# Editing a minibinder against a ricin B lectin domain protein

The target is a ricin B lectin domain-containing protein from the Colletotrichum orbiculare species complex.

Target sequence: MHFSSVLLAAAALAFSAEATPTGSRRSDPHVLDFRIWSDANCGVGGNNQGNLGVTTITQSQTGVCRPSFSSNPEDLPHVRGIYLNRLTSGCTMTAYTSSGCQGAGTSVGVQQCAEPADSRSIWVSYRVDCPSA

Starting binder: SIREEFFARYPDLRIPYQIAAMLYDFYRSKGLSPEEAIRRARELLRKKLGVSEEGLEAIVRLIRRLTQ

The predicted pose of the binder on its target:
Amino acid sequence: MHFSSVLLAAAALAFSAEATPTGSRRSDPHVLDFRIWSDANCGVGGNNQGNLGVTTITQSQTGVCRPSFSSNPEDLPHVRGIYLNRLTSGCTMTAYTSSGCQGAGTSVGVQQCAEPADSRSIWVSYRVDCPSA
Amino acid sequence: SIREEFFARYPDLRIPYQIAAMLYDFYRSKGLSPEEAIRRARELLRKKLGVSEEGLEAIVRLIRRLTQ
Repeated sequence: MHFSSVLLAAAALAFSAEATPTGSRRSDPHVLDFRIWSDANCGVGGNNQGNLGVTTITQSQTGVCRPSFSSNPEDLPHVRGIYLNRLTSGCTMTAYTSSGCQGAGTSVGVQQCAEPADSRSIWVSYRVDCPSA
Repeated sequence: SIREEFFARYPDLRIPYQIAAMLYDFYRSKGLSPEEAIRRARELLRKKLGVSEEGLEAIVRLIRRLTQ
């Protein structure tokens, strides 16, 4: 008798339970990630020049104006490029050169470098909007 | 509006002001007092954008008017 197999079946049931998505993933999934750049070409030629870091947004962080692109204030005056890596179907990302998501926004395309229309401007604020879960 | 009067008087300060307002909001969101947020935003404008002392004073006055 191989109750070791029964014990492995209990471990397999634990693996089956682990295969079930966790409540945190169902309740607050990631909806996008983007990288910000100090140049408008989002790292020209594939080098890492001007990389200011990546941000991931979850469902609970949507539907509101986010007032800045970085937690590092030294980088905020230099946010010239946004590269949106991926975006959950039905979600949108809108970027603004104004504070507080005021005025006209720019839709940020997936796997495209978004740059301000005015070369003297920077990206200041943004919002992510998704259908309700 | 107060902003549009400012931009008419100081047309070269539109973009520097927008950056300062964003920095002010950033520092306020971190719990800094209005005056500490202004001080830090002013310093970053000077250091990173090279805004003149006259321009810095004008922007600070506008931020105070709009937030008080």

Every structure and outcome here is a model's prediction, not a laboratory measurement.

## Ile15Asp/Phe26Leu/Lys47His

Problem: In the binder's second helix, Ile15 touches the target's Arg120 and Ser121, and Phe26 its Ser71, Pro73 and Leu76. In the third, Lys47 forms a salt bridge with the target's Glu74. Does Ile15Asp/Phe26Leu/Lys47His strengthen predicted binding?

Solution: No, predicted binding weakens greatly. The variant cannot be placed reliably, and no single edit can be blamed.

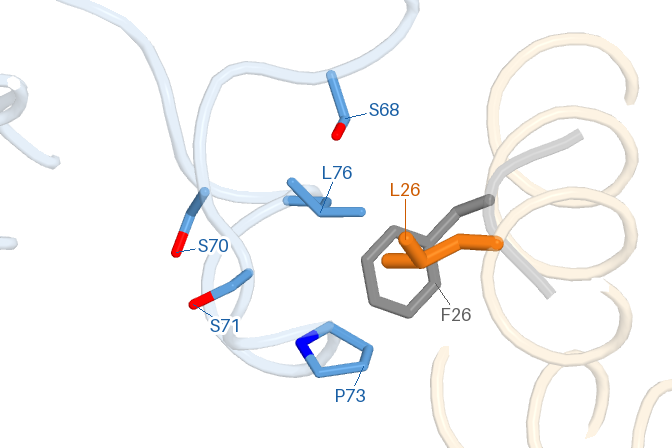
Phe26Leu near the target's Ser71, Pro73 and Leu76, with the old side chain gray, the new one orange and target residues blue. Dashes in these pictures mark polar contacts in a single prediction; the discussion ignores those that don't recur across predictions.

## Leu62Val

Problem: Leu62, in the binder's fourth helix, has no consistent target contact. With Leu62Val, is the modelled hold any different?

Solution: Yes, the binder is predicted to hold far better, and Leu62Val is carried forward. Val62 makes no lasting contact either, but the binder's Gln18 now touches the target's Ser98 and hydrogen-bonds to Ser99. The smaller side chain may act indirectly, through how the helices settle.

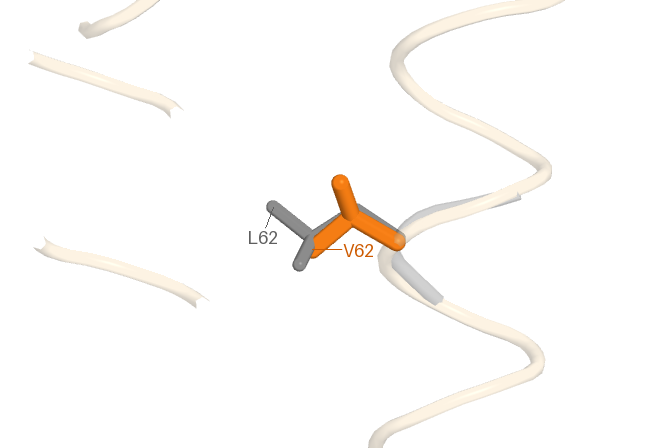
Leu62Val, with the old binder laid onto the new pose and no target residue close enough to draw.

## Tyr27Phe/Leu44Ile/Leu49Ala

Problem: The binder's Tyr27 and Leu44 rest against the target's Pro73, while Leu49 lacks a regular partner. Does Tyr27Phe/Leu44Ile/Leu49Ala enhance predicted affinity over the best design so far?

Solution: No, predicted affinity is comparable, and the edits are dropped. Phe27 and Ile44 keep the target's Pro73, and Ile44 adds Glu74 and Pro77. The binder's Leu23 also reaches that Pro77, but Gln18 loses its contacts, so gains and losses may cancel.

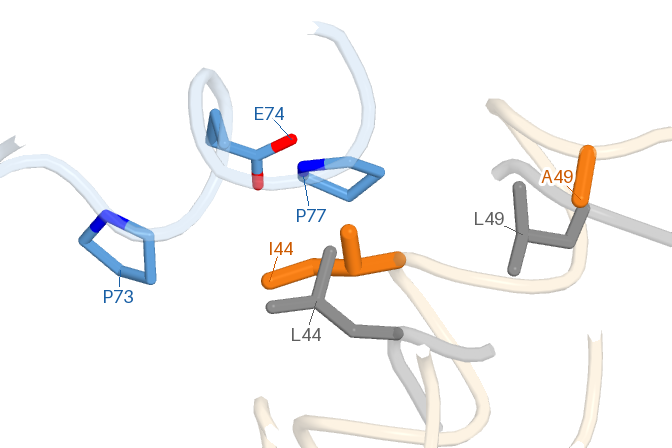
Leu44Ile and Leu49Ala with the target's Pro73, Glu74 and Pro77.

## Ile15Asp

Problem: The binder's Ile15 lies against the target's Arg120 and Ser121. Does Ile15Asp alone bring stronger computed binding?

Solution: No, computed binding is much weaker, with no dependable placement. Although aspartate could pair with arginine, this site probably needs nonpolar surface that a short, charged side chain cannot supply.

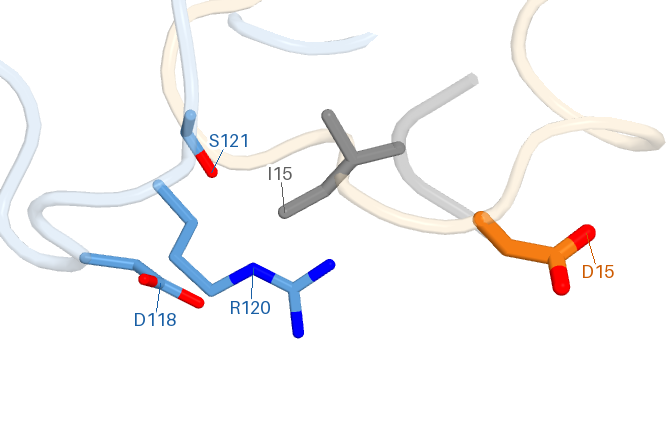
Ile15Asp laid onto the earlier design's pose, near the target's Asp118, Arg120 and Ser121.

## Asp12Lys/Phe26Met/Leu44Lys

Problem: The binder's Asp12 grazes the target's Arg120, Phe26 covers its Ser71, Pro73 and Leu76, and Leu44 meets its Pro73. Does Asp12Lys/Phe26Met/Leu44Lys change the predicted hold?

Solution: Yes, the modelled binder loses much of its hold. It shifts, neither lysine finds a stable partner, and Met26 meets the target's Pro67 instead. The binder's Arg14 pairs with the target's Asp118 but nears the like-charged Arg120. Lost nonpolar cover around the target's Pro73 may contribute.

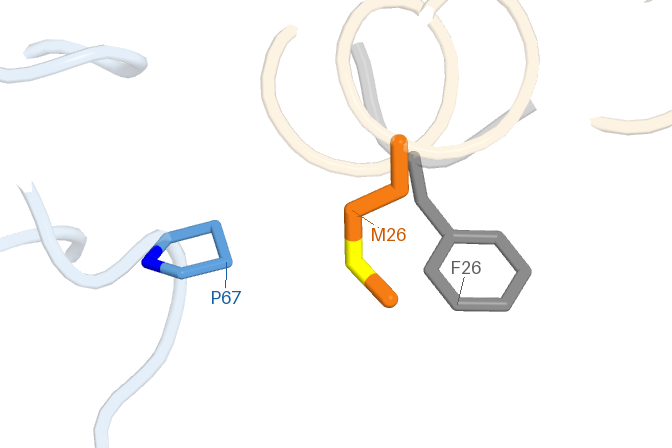
Phe26Met by the target's Pro67, with the old binder laid onto the new pose.

## Met22Phe

Problem: Met22, in the binder's second helix, contacts the target's Ser68, Leu76 and Val124. Does Met22Phe raise predicted affinity?

Solution: No, predicted affinity falls sharply, and the binder's position becomes uncertain. A rigid ring probably fits poorly where a flexible chain could bend.

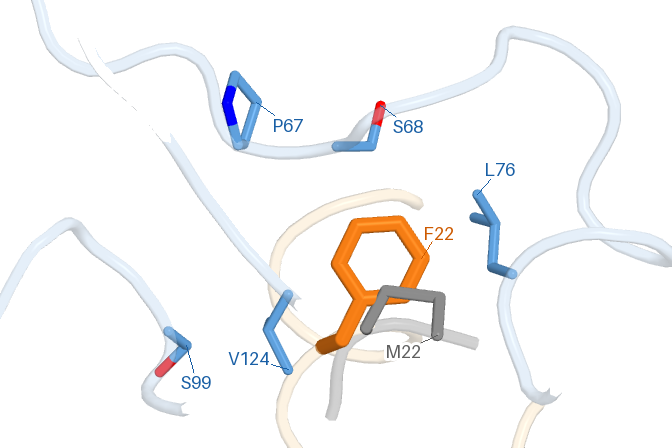
Met22Phe among the target's Ser68, Leu76 and Val124.

## Ile19Val

Problem: The binder's Ile19 sits against the target's Pro77 and Ile122. Does Ile19Val bring stronger modelled binding?

Solution: No, modelled binding weakens greatly, and no convincing arrangement emerges. Valine is only one carbon smaller, suggesting that this hydrophobic spot demands a close fit.

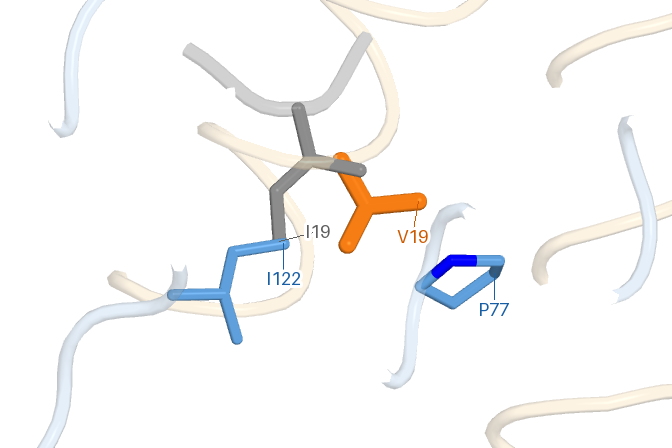
Ile19Val with the target's Pro77 and Ile122.

## Ile2Ala/Pro16Lys/Arg61Lys

Problem: Ile2, Pro16 and Arg61, in the binder's first, second and fourth helices, have no lasting target contacts. With Ile2Ala/Pro16Lys/Arg61Lys, does the predicted hold differ?

Solution: Yes, the modelled hold improves, and all three edits are carried forward. None gains a partner, though the binder's Leu49 replaces Lys48 against the target's Pro77. Removing a proline may steady the second helix, but the contacts do not explain the gain or single out an edit.

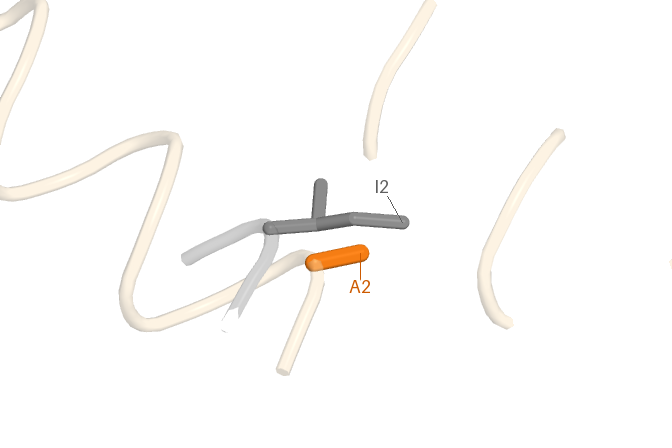
Ile2Ala, with no target residue close enough to draw.

## Phe26Tyr

Problem: The binder's Phe26 lies over the target's Ser71, Pro73 and Leu76. Does Phe26Tyr enhance computed affinity?

Solution: No, computed affinity is greatly diminished, and the placement is unreliable. The added hydroxyl may be crowded, or buried without a hydrogen-bond partner.

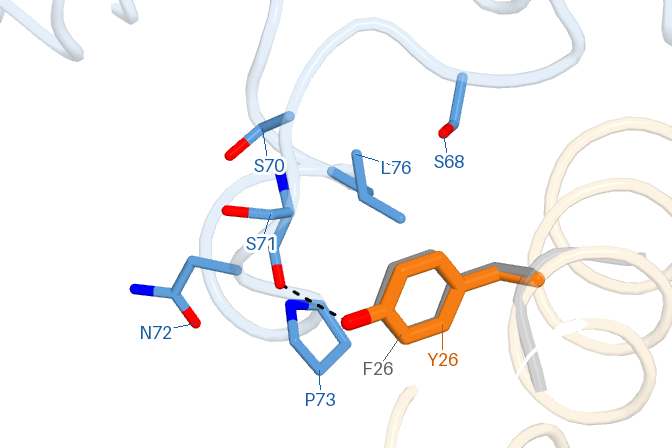
Phe26Tyr beside the target's Ser71, Asn72, Pro73 and Leu76.

## Met22Gln/Phe26Ser/Leu49Phe

Problem: The binder's Met22 touches the target's Ser68, Leu76 and Val124, Phe26 its Ser71, Pro73 and Leu76, and Leu49 its Pro77. Does Met22Gln/Phe26Ser/Leu49Phe strengthen predicted binding?

Solution: No; predicted binding roughly matches the best design so far, which stays. The binder shifts. Gln22 hydrogen-bonds to the target's Ser68 and keeps Leu76 and Val124, Ser26 only brushes its Pro67 and Ser68, and Phe49 retains its Pro77. The binder's Ile15 loses its partners, while Arg14 pairs with the target's Asp118. New polar contacts may offset lost packing.

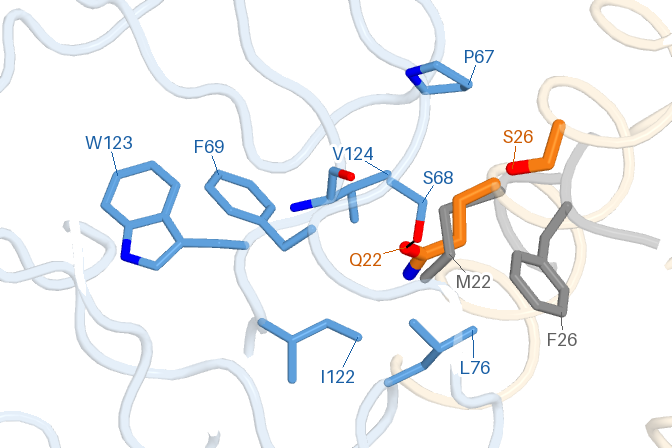
Met22Gln and Phe26Ser near the target's Pro67, Ser68, Leu76 and Val124.

## Gln18Tyr

Problem: Gln18, in the binder's second helix, touches the target's Ser98 and hydrogen-bonds to the Ser99 backbone. Does Gln18Tyr alter the modelled hold?

Solution: Not really; the predicted hold is about the same, and Gln18 stays. Tyr18 leans on both target serines, so broader contact may replace the hydrogen bond.

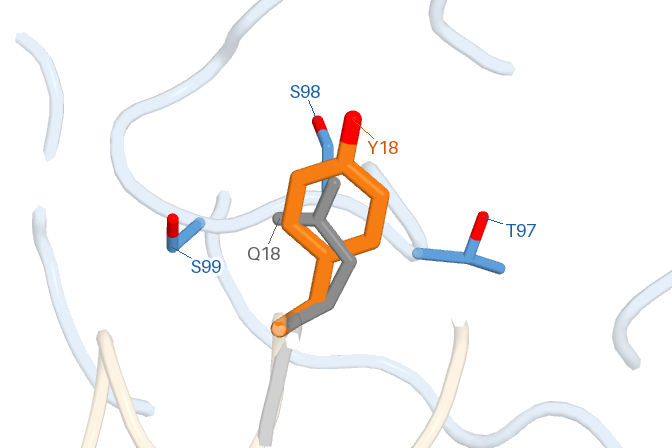
Gln18Tyr with the target's Thr97, Ser98 and Ser99.

## Gln18Leu

Problem: The binder's Gln18 still meets the target's loop at Ser98 and Ser99. Does Gln18Leu enhance predicted affinity?

Solution: No, predicted affinity drops steeply. Leu18 does not keep contact, and the binder's Met22 loses the target's Ser68. Leucine seemingly offers this polar loop neither glutamine's hydrogen bonding nor tyrosine's reach.

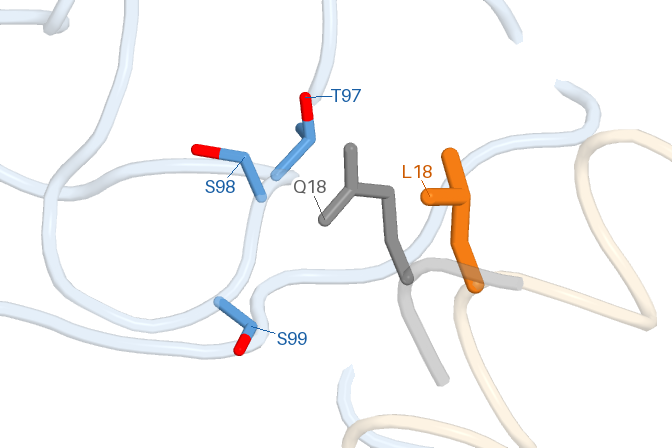
Gln18Leu with the target's Thr97, Ser98 and Ser99.

## Ile19Leu/Phe26Leu/Leu49Phe

Problem: The binder's Ile19 contacts the target's Pro77 and Ile122, Phe26 its Ser71, Pro73 and Leu76, and Leu49 its Pro77. Does Ile19Leu/Phe26Leu/Leu49Phe bring stronger computed binding?

Solution: No, computed binding is far weaker. The binder moves: Leu19 trades the target's Ile122 for Leu76, Leu26 skims its Pro67 and Ser68, and Phe49 stays on its Pro77. The binder's Arg14 again pairs with the target's Asp118, so that salt bridge apparently cannot ensure compensation for lost packing.

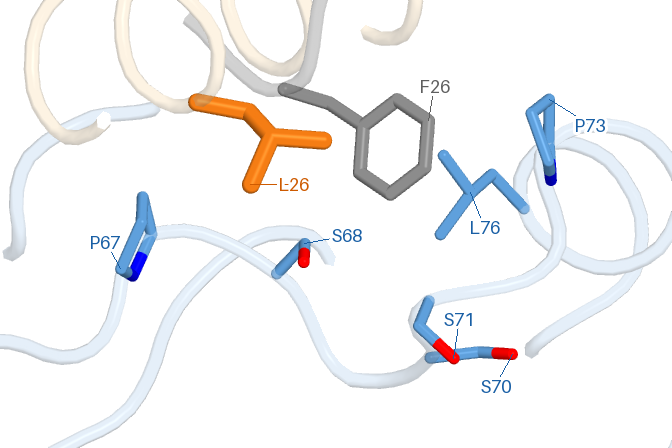
Phe26Leu near the target's Pro67, Ser68, Pro73 and Leu76.

## Met22Trp

Problem: The binder's Met22 nestles among the target's Ser68, Leu76 and Val124. With Met22Trp, is the predicted hold any different?

Solution: Yes, the modelled hold is far poorer, with no trustworthy docking. Both aromatic replacements point to a site suited to slender side chains.

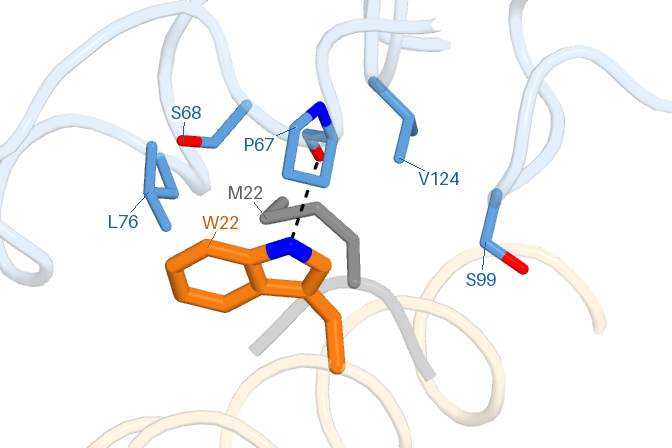
Met22Trp among the target's Ser68, Leu76 and Val124.

## Ile15Leu

Problem: The binder's Ile15 rests on the target's Arg120 and Ser121. Does Ile15Leu improve modelled affinity?

Solution: No, modelled affinity is much lower. The binder shifts, Leu15 meets the target's Ile122 instead, and the binder's Gln18 loses its contacts. Leucine matches isoleucine in size but branches differently, so shape probably matters alongside hydrophobicity.

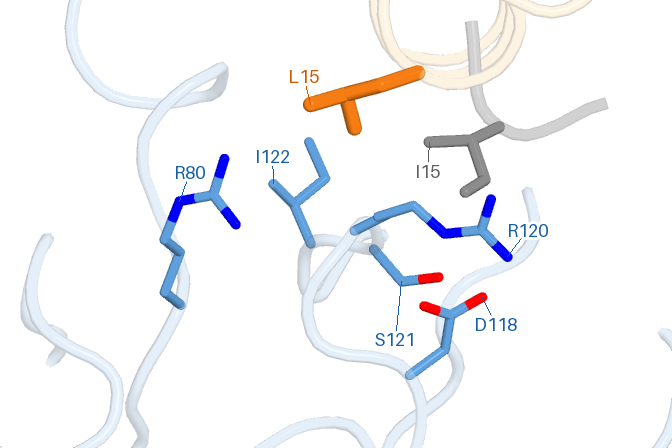
Ile15Leu near the target's Arg120, Ser121 and Ile122.

## Ile19Phe/Ala21Glu/Leu49Asn

Problem: The binder's Ile19 touches the target's Pro77 and Ile122, Ala21 grazes its Ser99, and Leu49 meets its Pro77. Does Ile19Phe/Ala21Glu/Leu49Asn strengthen predicted binding?

Solution: No, predicted binding weakens greatly, and the variant has no reliable placement. Crowding at position 19 is plausible, but either polar edit could also contribute.

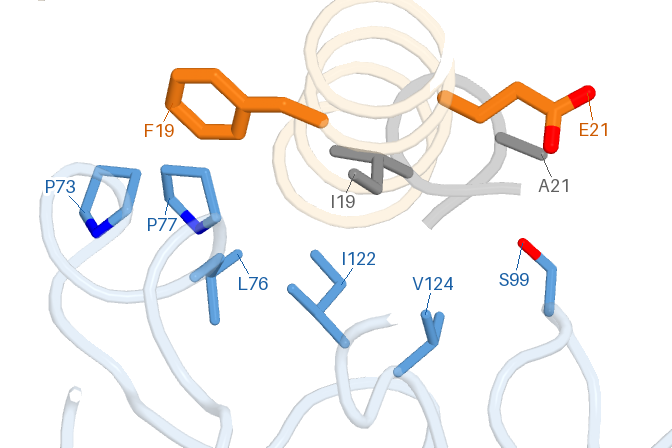
Ile19Phe and Ala21Glu near the target's Pro77, Ser99 and Ile122.

## Lys48Glu

Problem: Lys48, in the binder's third helix, forms a salt bridge with the target's Glu74. Does Lys48Glu change the computed hold?

Solution: Not really; the computed hold is similar, and Lys48 stays. Glu48 sits near the target's like-charged Glu74 but hydrogen-bonds to its His78. That bond may compensate, or the salt bridge may contribute little.

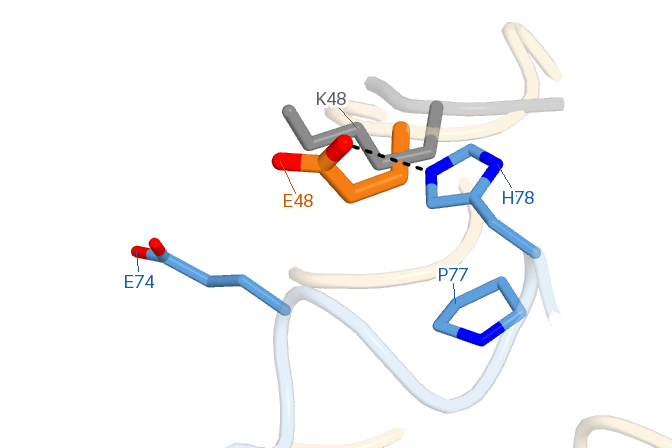
Lys48Glu with the target's Glu74, Pro77 and His78.

## Ile15Met

Problem: The binder's Ile15 contacts the target's Arg120 and Ser121. Does Ile15Met enhance predicted affinity?

Solution: Yes, predicted affinity is enhanced, and the edit is kept. Met15 gives up the target's Arg120, keeps Ser121 and gains Thr97 and Ile122. Its long, unbranched, nonpolar chain probably reaches surface that the other residues tried here cannot cover together.

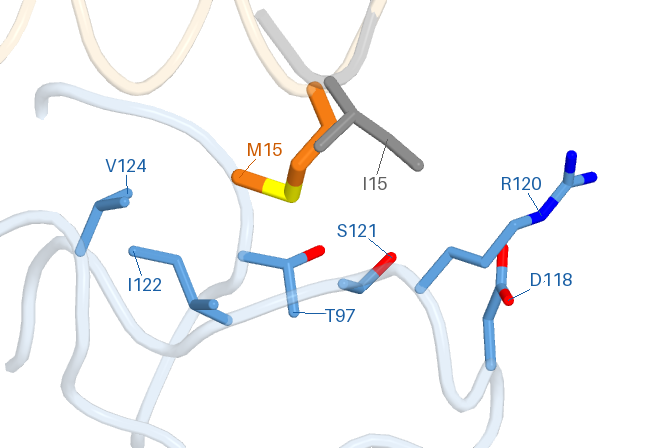
Ile15Met near the target's Thr97, Arg120, Ser121 and Ile122.

## What this target wants from a binder

The best design carries Ile2Ala/Ile15Met/Pro16Lys/Arg61Lys/Leu62Val and is predicted to bind far better than the starting binder, with a confidently modelled interface.

Final binder: SAREEFFARYPDLRMKYQIAAMLYDFYRSKGLSPEEAIRRARELLRKKLGVSEEGLEAIVKVIRRLTQ

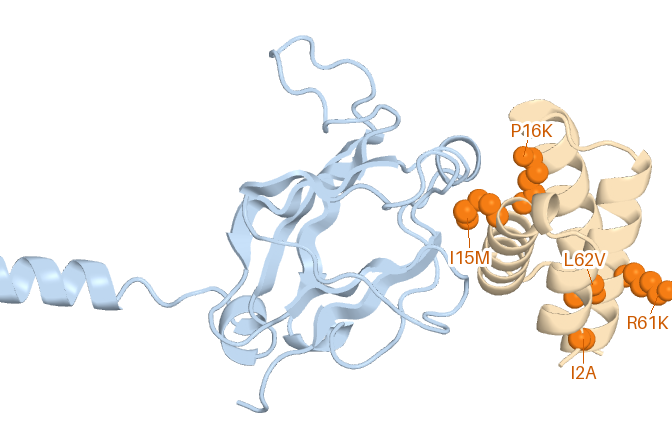
The whole final complex, with the target pale blue, the binder pale orange and side chains that differ from the start as orange spheres.

The predictions favor a closely fitted, mostly nonpolar face on the binder's second helix. They prefer methionine at position 15, against the target's Thr97, Ser121 and Ile122, and isoleucine at 19, against its Pro77 and Ile122. Position 22 suits a slender chain over the target's Leu76 and Val124, and 26 suits phenylalanine over its Pro73 and Leu76, although Gln22 and Ser26 are tolerated together with Phe49 in a shifted arrangement. At 18, glutamine or tyrosine can engage the target's Ser98 and Ser99.

The binder's Leu23, Tyr27, Leu44 and Leu49 extend the packing across the target's Pro73, Leu76 and Pro77, and Arg3 hydrogen-bonds to its Gln102. Position 48 accepts either charge. Edits away from the interface, such as Leu62Val, can also improve predicted binding.

The predictions argue against aspartate or leucine at binder position 15, leucine at 18, valine at 19, aromatic rings at 22 and tyrosine at 26.